Client: The target is a bacterial phosphoglycolate phosphatase.

Target sequence: MIIKEMKNILWDFDGVILDSMEVRDFGFKEIFKNFNEEQISLLIKYHRDNGGLSRYVKIRYFFETILNKDTTEKEINEYALKFSEIMRKELTNSQNLIMDSLNFIKQNHSNYNFHIVSGSDQEELRFLCHELNLSSYFISIHGSPIPKITLVKKLIKEHGYLSKETCLMGDSINDYEAAHSNGISFYAYNNKKLKEKGFNYIEEFKVFSFNT

Starting minibinder: KKITLELLEKIFDEEEKQREKEPYKIYYYTISLDDFSKEELDQLLKFFAKKFKEMGADVDLEKDPQGLANVKEYMRKPLDFFKKKLDLSEEDQ

Predicted structure:
Amino acid sequence: MIIKEMKNILWDFDGVILDSMEVRDFGFKEIFKNFNEEQISLLIKYHRDNGGLSRYVKIRYFFETILNKDTTEKEINEYALKFSEIMRKELTNSQNLIMDSLNFIKQNHSNYNFHIVSGSDQEELRFLCHELNLSSYFISIHGSPIPKITLVKKLIKEHGYLSKETCLMGDSINDYEAAHSNGISFYAYNNKKLKEKGFNYIEEFKVFSFNT
Amino acid sequence: KKITLELLEKIFDEEEKQREKEPYKIYYYTISLDDFSKEELDQLLKFFAKKFKEMGADVDLEKDPQGLANVKEYMRKPLDFFKKKLDLSEEDQ
Repeated sequence: MIIKEMKNILWDFDGVILDSMEVRDFGFKEIFKNFNEEQISLLIKYHRDNGGLSRYVKIRYFFETILNKDTTEKEINEYALKFSEIMRKELTNSQNLIMDSLNFIKQNHSNYNFHIVSGSDQEELRFLCHELNLSSYFISIHGSPIPKITLVKKLIKEHGYLSKETCLMGDSINDYEAAHSNGISFYAYNNKKLKEKGFNYIEEFKVFSFNT
Repeated sequence: KKITLELLEKIFDEEEKQREKEPYKIYYYTISLDDFSKEELDQLLKFFAKKFKEMGADVDLEKDPQGLANVKEYMRKPLDFFKKKLDLSEEDQ
């Protein structure tokens, strides 16, 4: 029997390290608070169903599809800046940190090569990691608009990682698809729908071990 | 000013160097893609789609709306950097 030794862990951010969903919902509700509540609810549903899409795409969808009105890049940028300002203020609250995964990260970052690969905006992601004192646990931090599948591929190539020694920790099917496409192991977390699909599932990091 | 491939390569390289100096600073983007002509926007989209392809992300600009949106988002940083640098150059006159 060949014993695999895991060396490299790629981390999703939202839903794994930061509990950010309701804060992001608030951001969209706030920037569009003067619009019809039914229209805002349609946007929130779109946002939740499309976690990999940028704030620019979601704001365009609100105007063009939900409101059925023409818009401009300038208008979209104005709302995106307001959304980004709210995110900068609200997401830096340490109460949003998921302590189970963070405690594992704090305890193990010297034992593994840690990286963040996220569907969220890279600039905002790096700012949040800095403000929340997370940056030192990770060799590098990567986000959108580069697709997660591409981020994983590029990261493995740049560091010369072996696929059999590398895994991705995530909470969505997008994380599985990024891992699978790159031939690395996937560990699901914080999403019971993924548990029901039969993925390797981490209930709690505090009792997790690769060797069990 | 006219946008050439050589200018785009220089802008791309300089923006990356500036980001390395301040890796955690948030930059507020003011660039509007509506300010470009159709020909300029087509040239920009092709250049940045090529950058995506070099990273392993092959985008069909005509048939992949999500890929097009990702390329547009990606090019905002270098183009905003260029606009700010151009504005500074005009002030030096």

Consultant: All structures and outcomes here are computed predictions, assessed at the binding interface, rather than measurements.

Client: What does E73L do? The binder's E73, in helix 3, hydrogen-bonds to target S54, rests against Y56 and P145, and lies near the similarly charged D121.

Consultant: Predicted affinity falls sharply, and no reliable binding arrangement emerges. Leucine would remove any repulsion from target D121, but losing the polar contact probably costs more.

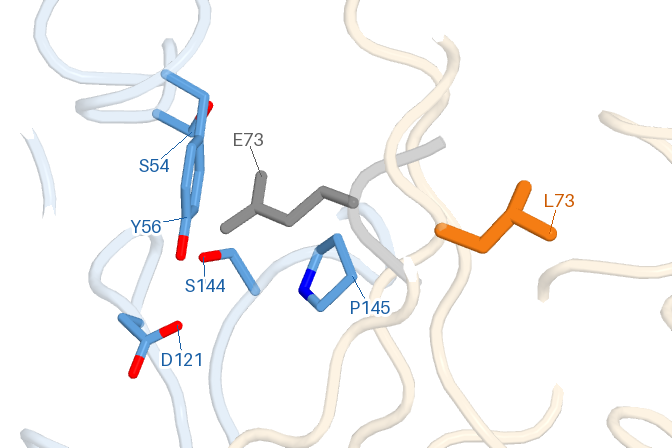
E73L overlaid on the earlier pose near target S54, Y56, D121 and P145, with the old side chain gray, the new one orange and target residues blue. Dashes in these pictures mark polar contacts in a single prediction; some don't hold up in repeat predictions, and the text doesn't count them.

Client: What about I26L with R76E? Binder loop residue I26 touches target R88 and F127, while R76 in helix 3 contacts target Y56 and forms a salt bridge with the target's E73.

Consultant: The pair is predicted to be strongly deleterious, leaving the binder's placement uncertain. Turning a salt bridge into a meeting of two acids is a plausible cause, though neither mutation is isolated.

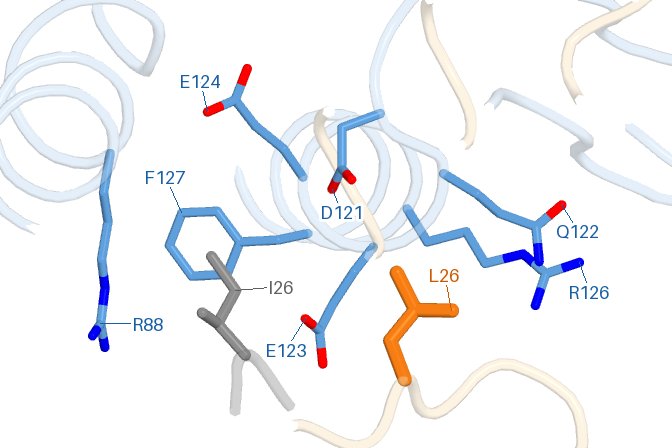
I26L overlaid on the earlier pose near target R88 and F127.

Client: And I31S with M55E? The binder's loop residue I31 makes a backbone hydrogen bond to target N77, and M55 in helix 2 lies against target I146 and K154.

Consultant: Predicted binding is greatly improved, and this becomes the current lead. S31 only grazes N77, while E55 keeps the I146 contact and forms a salt bridge with K154. Binder F52 gains packing against target P145 and I146, and binder Y29 against E123, although contacts with target L81 and L53 disappear. Pairing an acid with the lysine may explain the gain, but I31S could contribute.

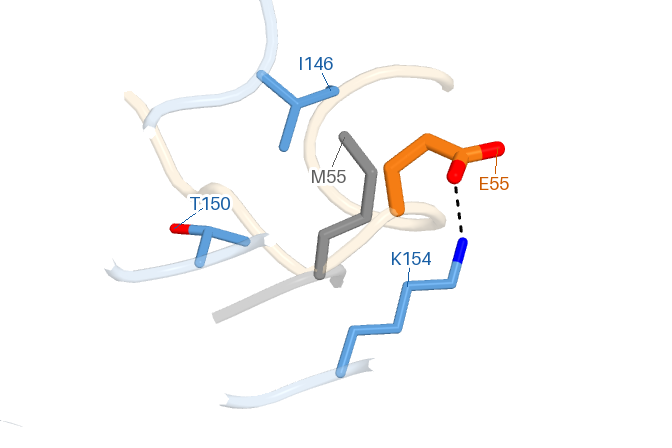
M55E beside target I146, T150 and K154.

Client: How does Y29D with R76E fare on that lead? Binder loop residue Y29 touches and hydrogen-bonds to target E123, and R76 still meets target Y56 and E73.

Consultant: This design is expected to be a much weaker binder, with no dependable docking. Both mutations put acids near target glutamates, so repulsion is a likely explanation.

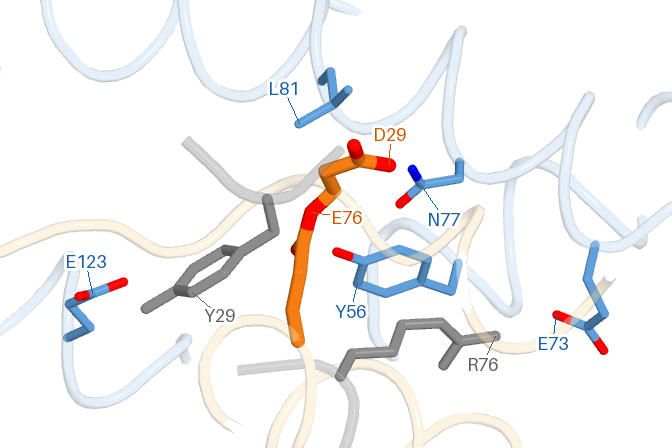
Y29D and R76E overlaid on the earlier pose near target Y56, E73 and E123.

Client: What about I26F with F52M? Binder I26 now touches target R88, E123, E124 and F127, while F52 in helix 2 covers target P145, I146 and P147.

Consultant: Predicted affinity falls. F26 trades target E123 for S84, and M52 retains only I146, which binder Y74 also picks up. Uncovering the prolines may be the cost.

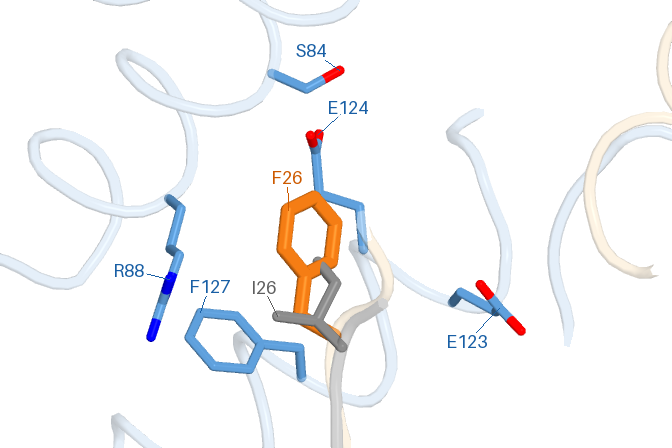
I26F among target S84, R88, E123, E124 and F127.

Client: And Y29V with N70W? Binder Y29 hydrogen-bonds to target E123, while N70 in helix 3 only brushes target P145 and P147.

Consultant: Predicted binding is greatly reduced. W70 settles against P147, but V29 loses E123 and merely skims target Y56 and N77. Binder F52 also loses P145, and binder R76 approaches the target's positive R60. These changes together probably outweigh the tryptophan's packing.

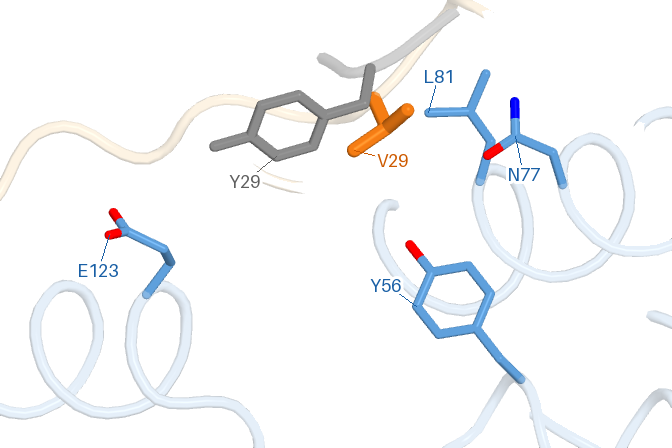
Y29V near target Y56, N77, L81 and E123.

Client: What does F52M do alone, replacing the ring against target P145, I146 and P147?

Consultant: It is predicted to be deleterious. M52 again holds only I146, and binder Y74 gains a contact there. Aromatic faces stack well against proline rings, which a flexible methionine apparently cannot match here.

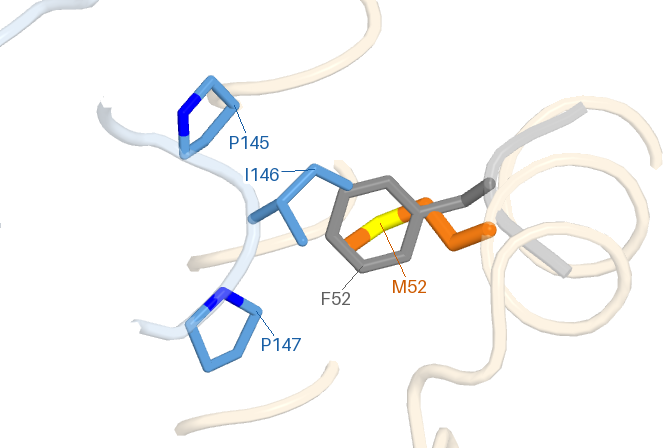
F52M beside target P145, I146 and P147.

Client: And I26F alone, where isoleucine meets target R88, E123, E124 and F127?

Consultant: Predicted binding is essentially unchanged, so the current lead stays. F26 keeps those contacts and adds target S84. The site seems to accommodate a ring, pointing to F52M as the liability in their earlier pairing.

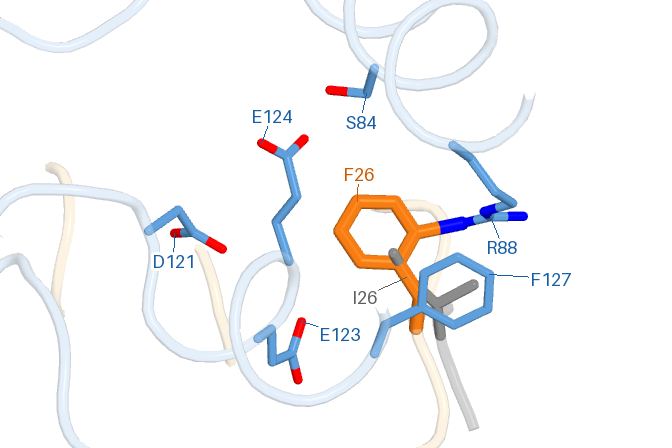
I26F with target S84, R88, E123, E124 and F127.

Client: Suppose F52M comes with K72N? Binder F52 covers target P145 through P147, and K72 in helix 3 forms a salt bridge with target E73.

Consultant: Predicted affinity drops steeply, and the complex has no trustworthy arrangement. The loss exceeds that of F52M alone, suggesting that the lysine's charge pairing matters.

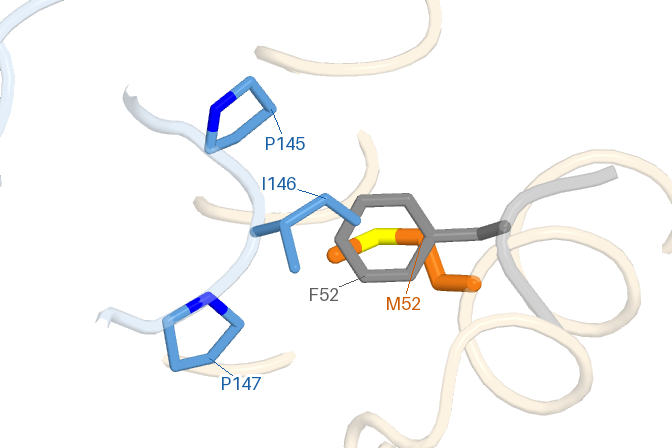
F52M near target P145, I146 and P147.

Client: What about D34I with A69M? Binder loop residue D34 touches target E73 and hydrogen-bonds to the backbone of E73 and K74. Binder A69, in helix 3, scarcely reaches target V57.

Consultant: The combination is predicted to be highly deleterious, with no clear bound position. Aspartate can accept hydrogen bonds from backbone amides at the start of a helix, and isoleucine's side chain cannot. That may explain it, though methionine's bulk could also interfere.

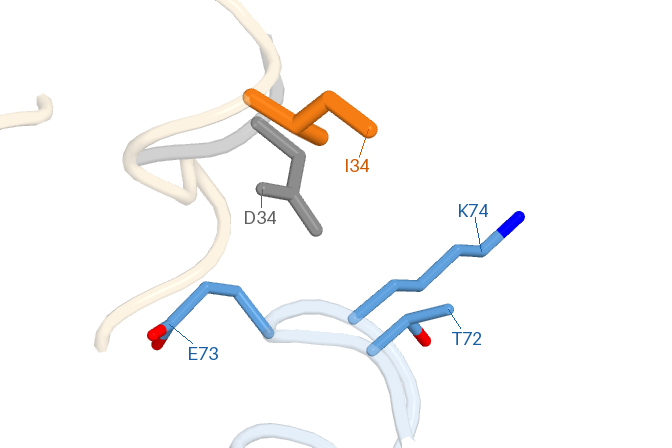
D34I beside target T72, E73 and K74.

Client: And F52M with D87N? Binder F52 sits on target P145 through P147, while D87 in helix 3 has no persistent target contact.

Consultant: This is expected to be a weaker binder. M52 keeps only I146, and N87 remains unengaged. Despite a new salt bridge from binder K77 to target E123, the result resembles F52M alone, so the lost proline packing probably dominates.

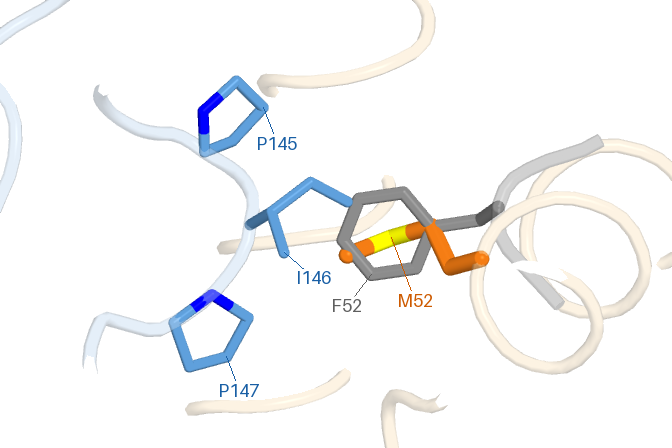
F52M with target P145, I146 and P147.

Client: How about I26K with E73K? Binder I26 contacts target R88, E123, E124 and F127. Binder E73 hydrogen-bonds to target S54 and touches Y56 and P145.

Consultant: Predicted binding is severely reduced, and the new contacts cannot be placed reliably. Lysine may sit poorly beside target R88 and F127. Replacing binder E73 may also hurt, as with leucine, but the effects cannot be separated.

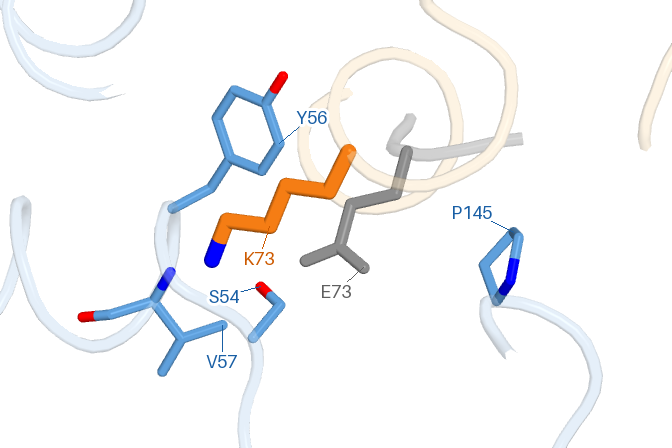
E73K overlaid on the earlier pose near target S54, Y56, V57 and P145.

Client: What happens with L5D and P78Y? Neither binder residue, in helices 1 and 3 respectively, consistently touches the target.

Consultant: Predicted affinity rises, and both mutations join I31S and M55E in the current lead. Neither new residue makes a lasting target contact, while binder S32 shifts from target K74 to N77. The contacts do not explain the gain.

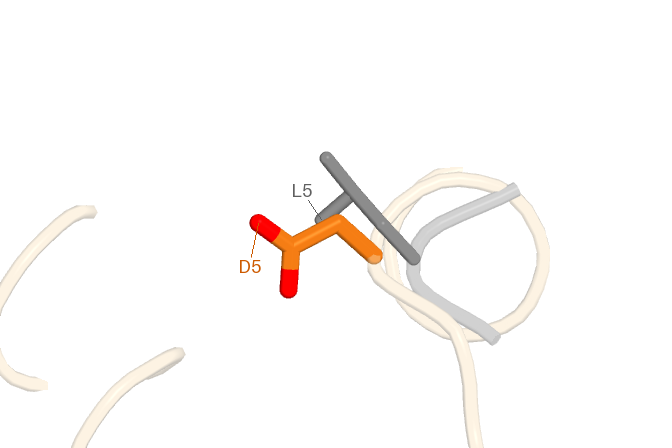
L5D, with no target residue close enough to draw.

Client: And P23T with D34L? Binder loop residue P23 grazes target R126, and D34 still holds the backbone of target E73 and K74.

Consultant: The design is expected to be a far weaker binder, without a convincing bound structure. As with D34I, losing the hydrogen bonds is a likely cause, although both replacements come with another mutation.

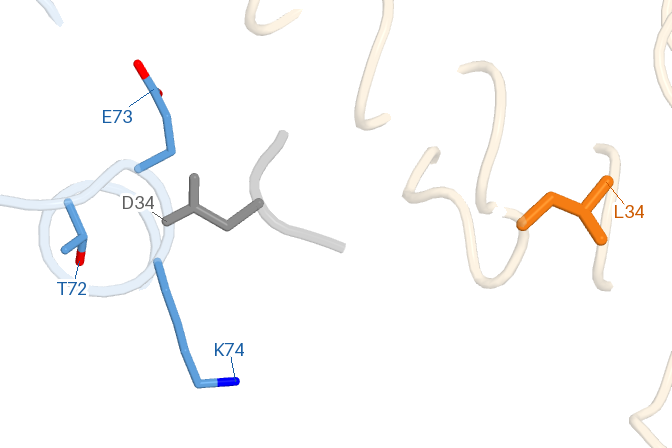
D34L overlaid on the earlier pose near target T72, E73 and K74.

Client: What does I26F do in the current lead, where isoleucine touches just target R88 and F127?

Consultant: Here it is predicted to be beneficial, and it is carried forward. F26 adds target S84 and E124. Binder Y28 gains a hydrogen bond to target E85, and binder Y27 and K77 pack against target E123 as Y29 withdraws. The same mutation is neutral in the earlier lead, perhaps because isoleucine there already reaches more of this patch.

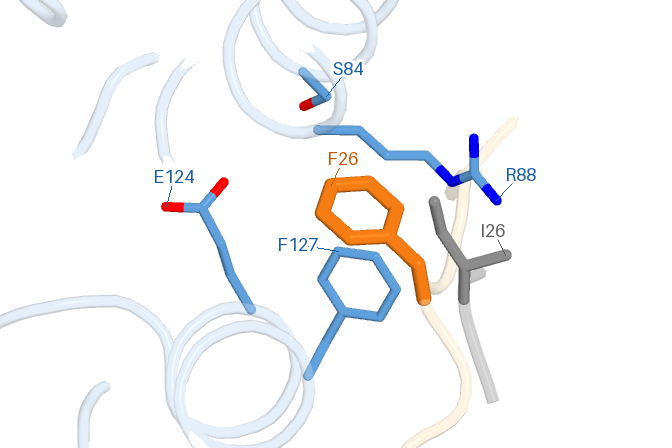
I26F against target S84, R88, E124 and F127.

Client: What about Y29S with F52M? Binder Y29 now makes a backbone hydrogen bond to target N77, and F52 still covers target P145 through P147.

Consultant: Predicted binding is reduced. S29 only brushes target N77 and L81, and M52 again loses the prolines. Binder F26 gains target E123 and S31 bonds to N77, but binder Y28 loses its packing on E85 and K77 its salt bridge to E123. F52M could account for much of the decline.

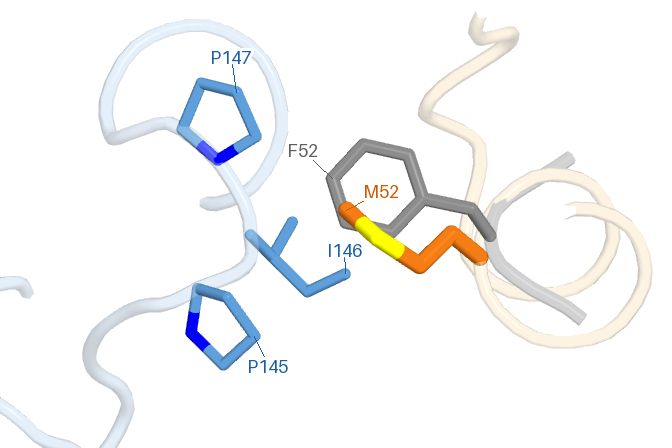
F52M next to target P145, I146 and P147.

Client: Which design comes out best overall?

Consultant: The one carrying L5D, I26F, I31S, M55E and P78Y, which is expected to be a much stronger binder than the start and has a confidently predicted interface.

Final sequence: KKITDELLEKIFDEEEKQREKEPYKFYYYTSSLDDFSKEELDQLLKFFAKKFKEEGADVDLEKDPQGLANVKEYMRKYLDFFKKKLDLSEEDQ

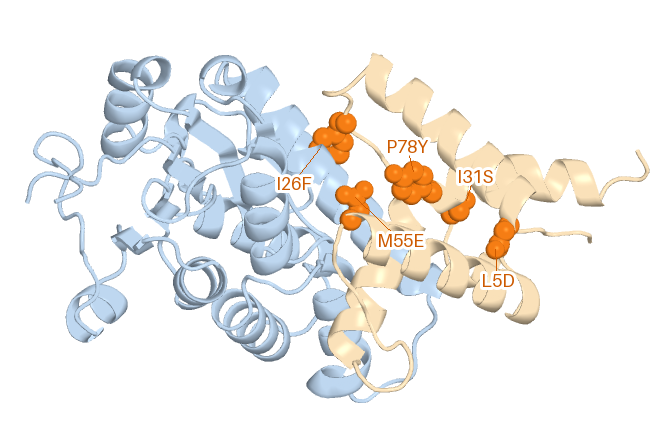
The whole final complex, with the target pale blue, the binder pale orange and side chains that differ from the start as orange spheres.

Client: What does this target want from a binder?

Consultant: The predictions favor aromatic packing supported by matched charges. Binder F52 suits target P145, I146 and P147, while F26 suits the patch around target R88 and F127, with a benefit that depends on the surrounding sequence. Binder Y24 and Y28 extend that surface, though neither is varied.

They also favor keeping binder E73 beside target Y56 and P145. With less certainty, because the evidence comes from paired mutations, they favor binder E55 facing target K154, binder K72 and R76 near target E73, binder D34 against the target backbone, and tyrosine at binder position 29.

They disfavor methionine at binder position 52 and leucine at 73, and probably hydrophobic replacements for D34 or acids facing the target's glutamates.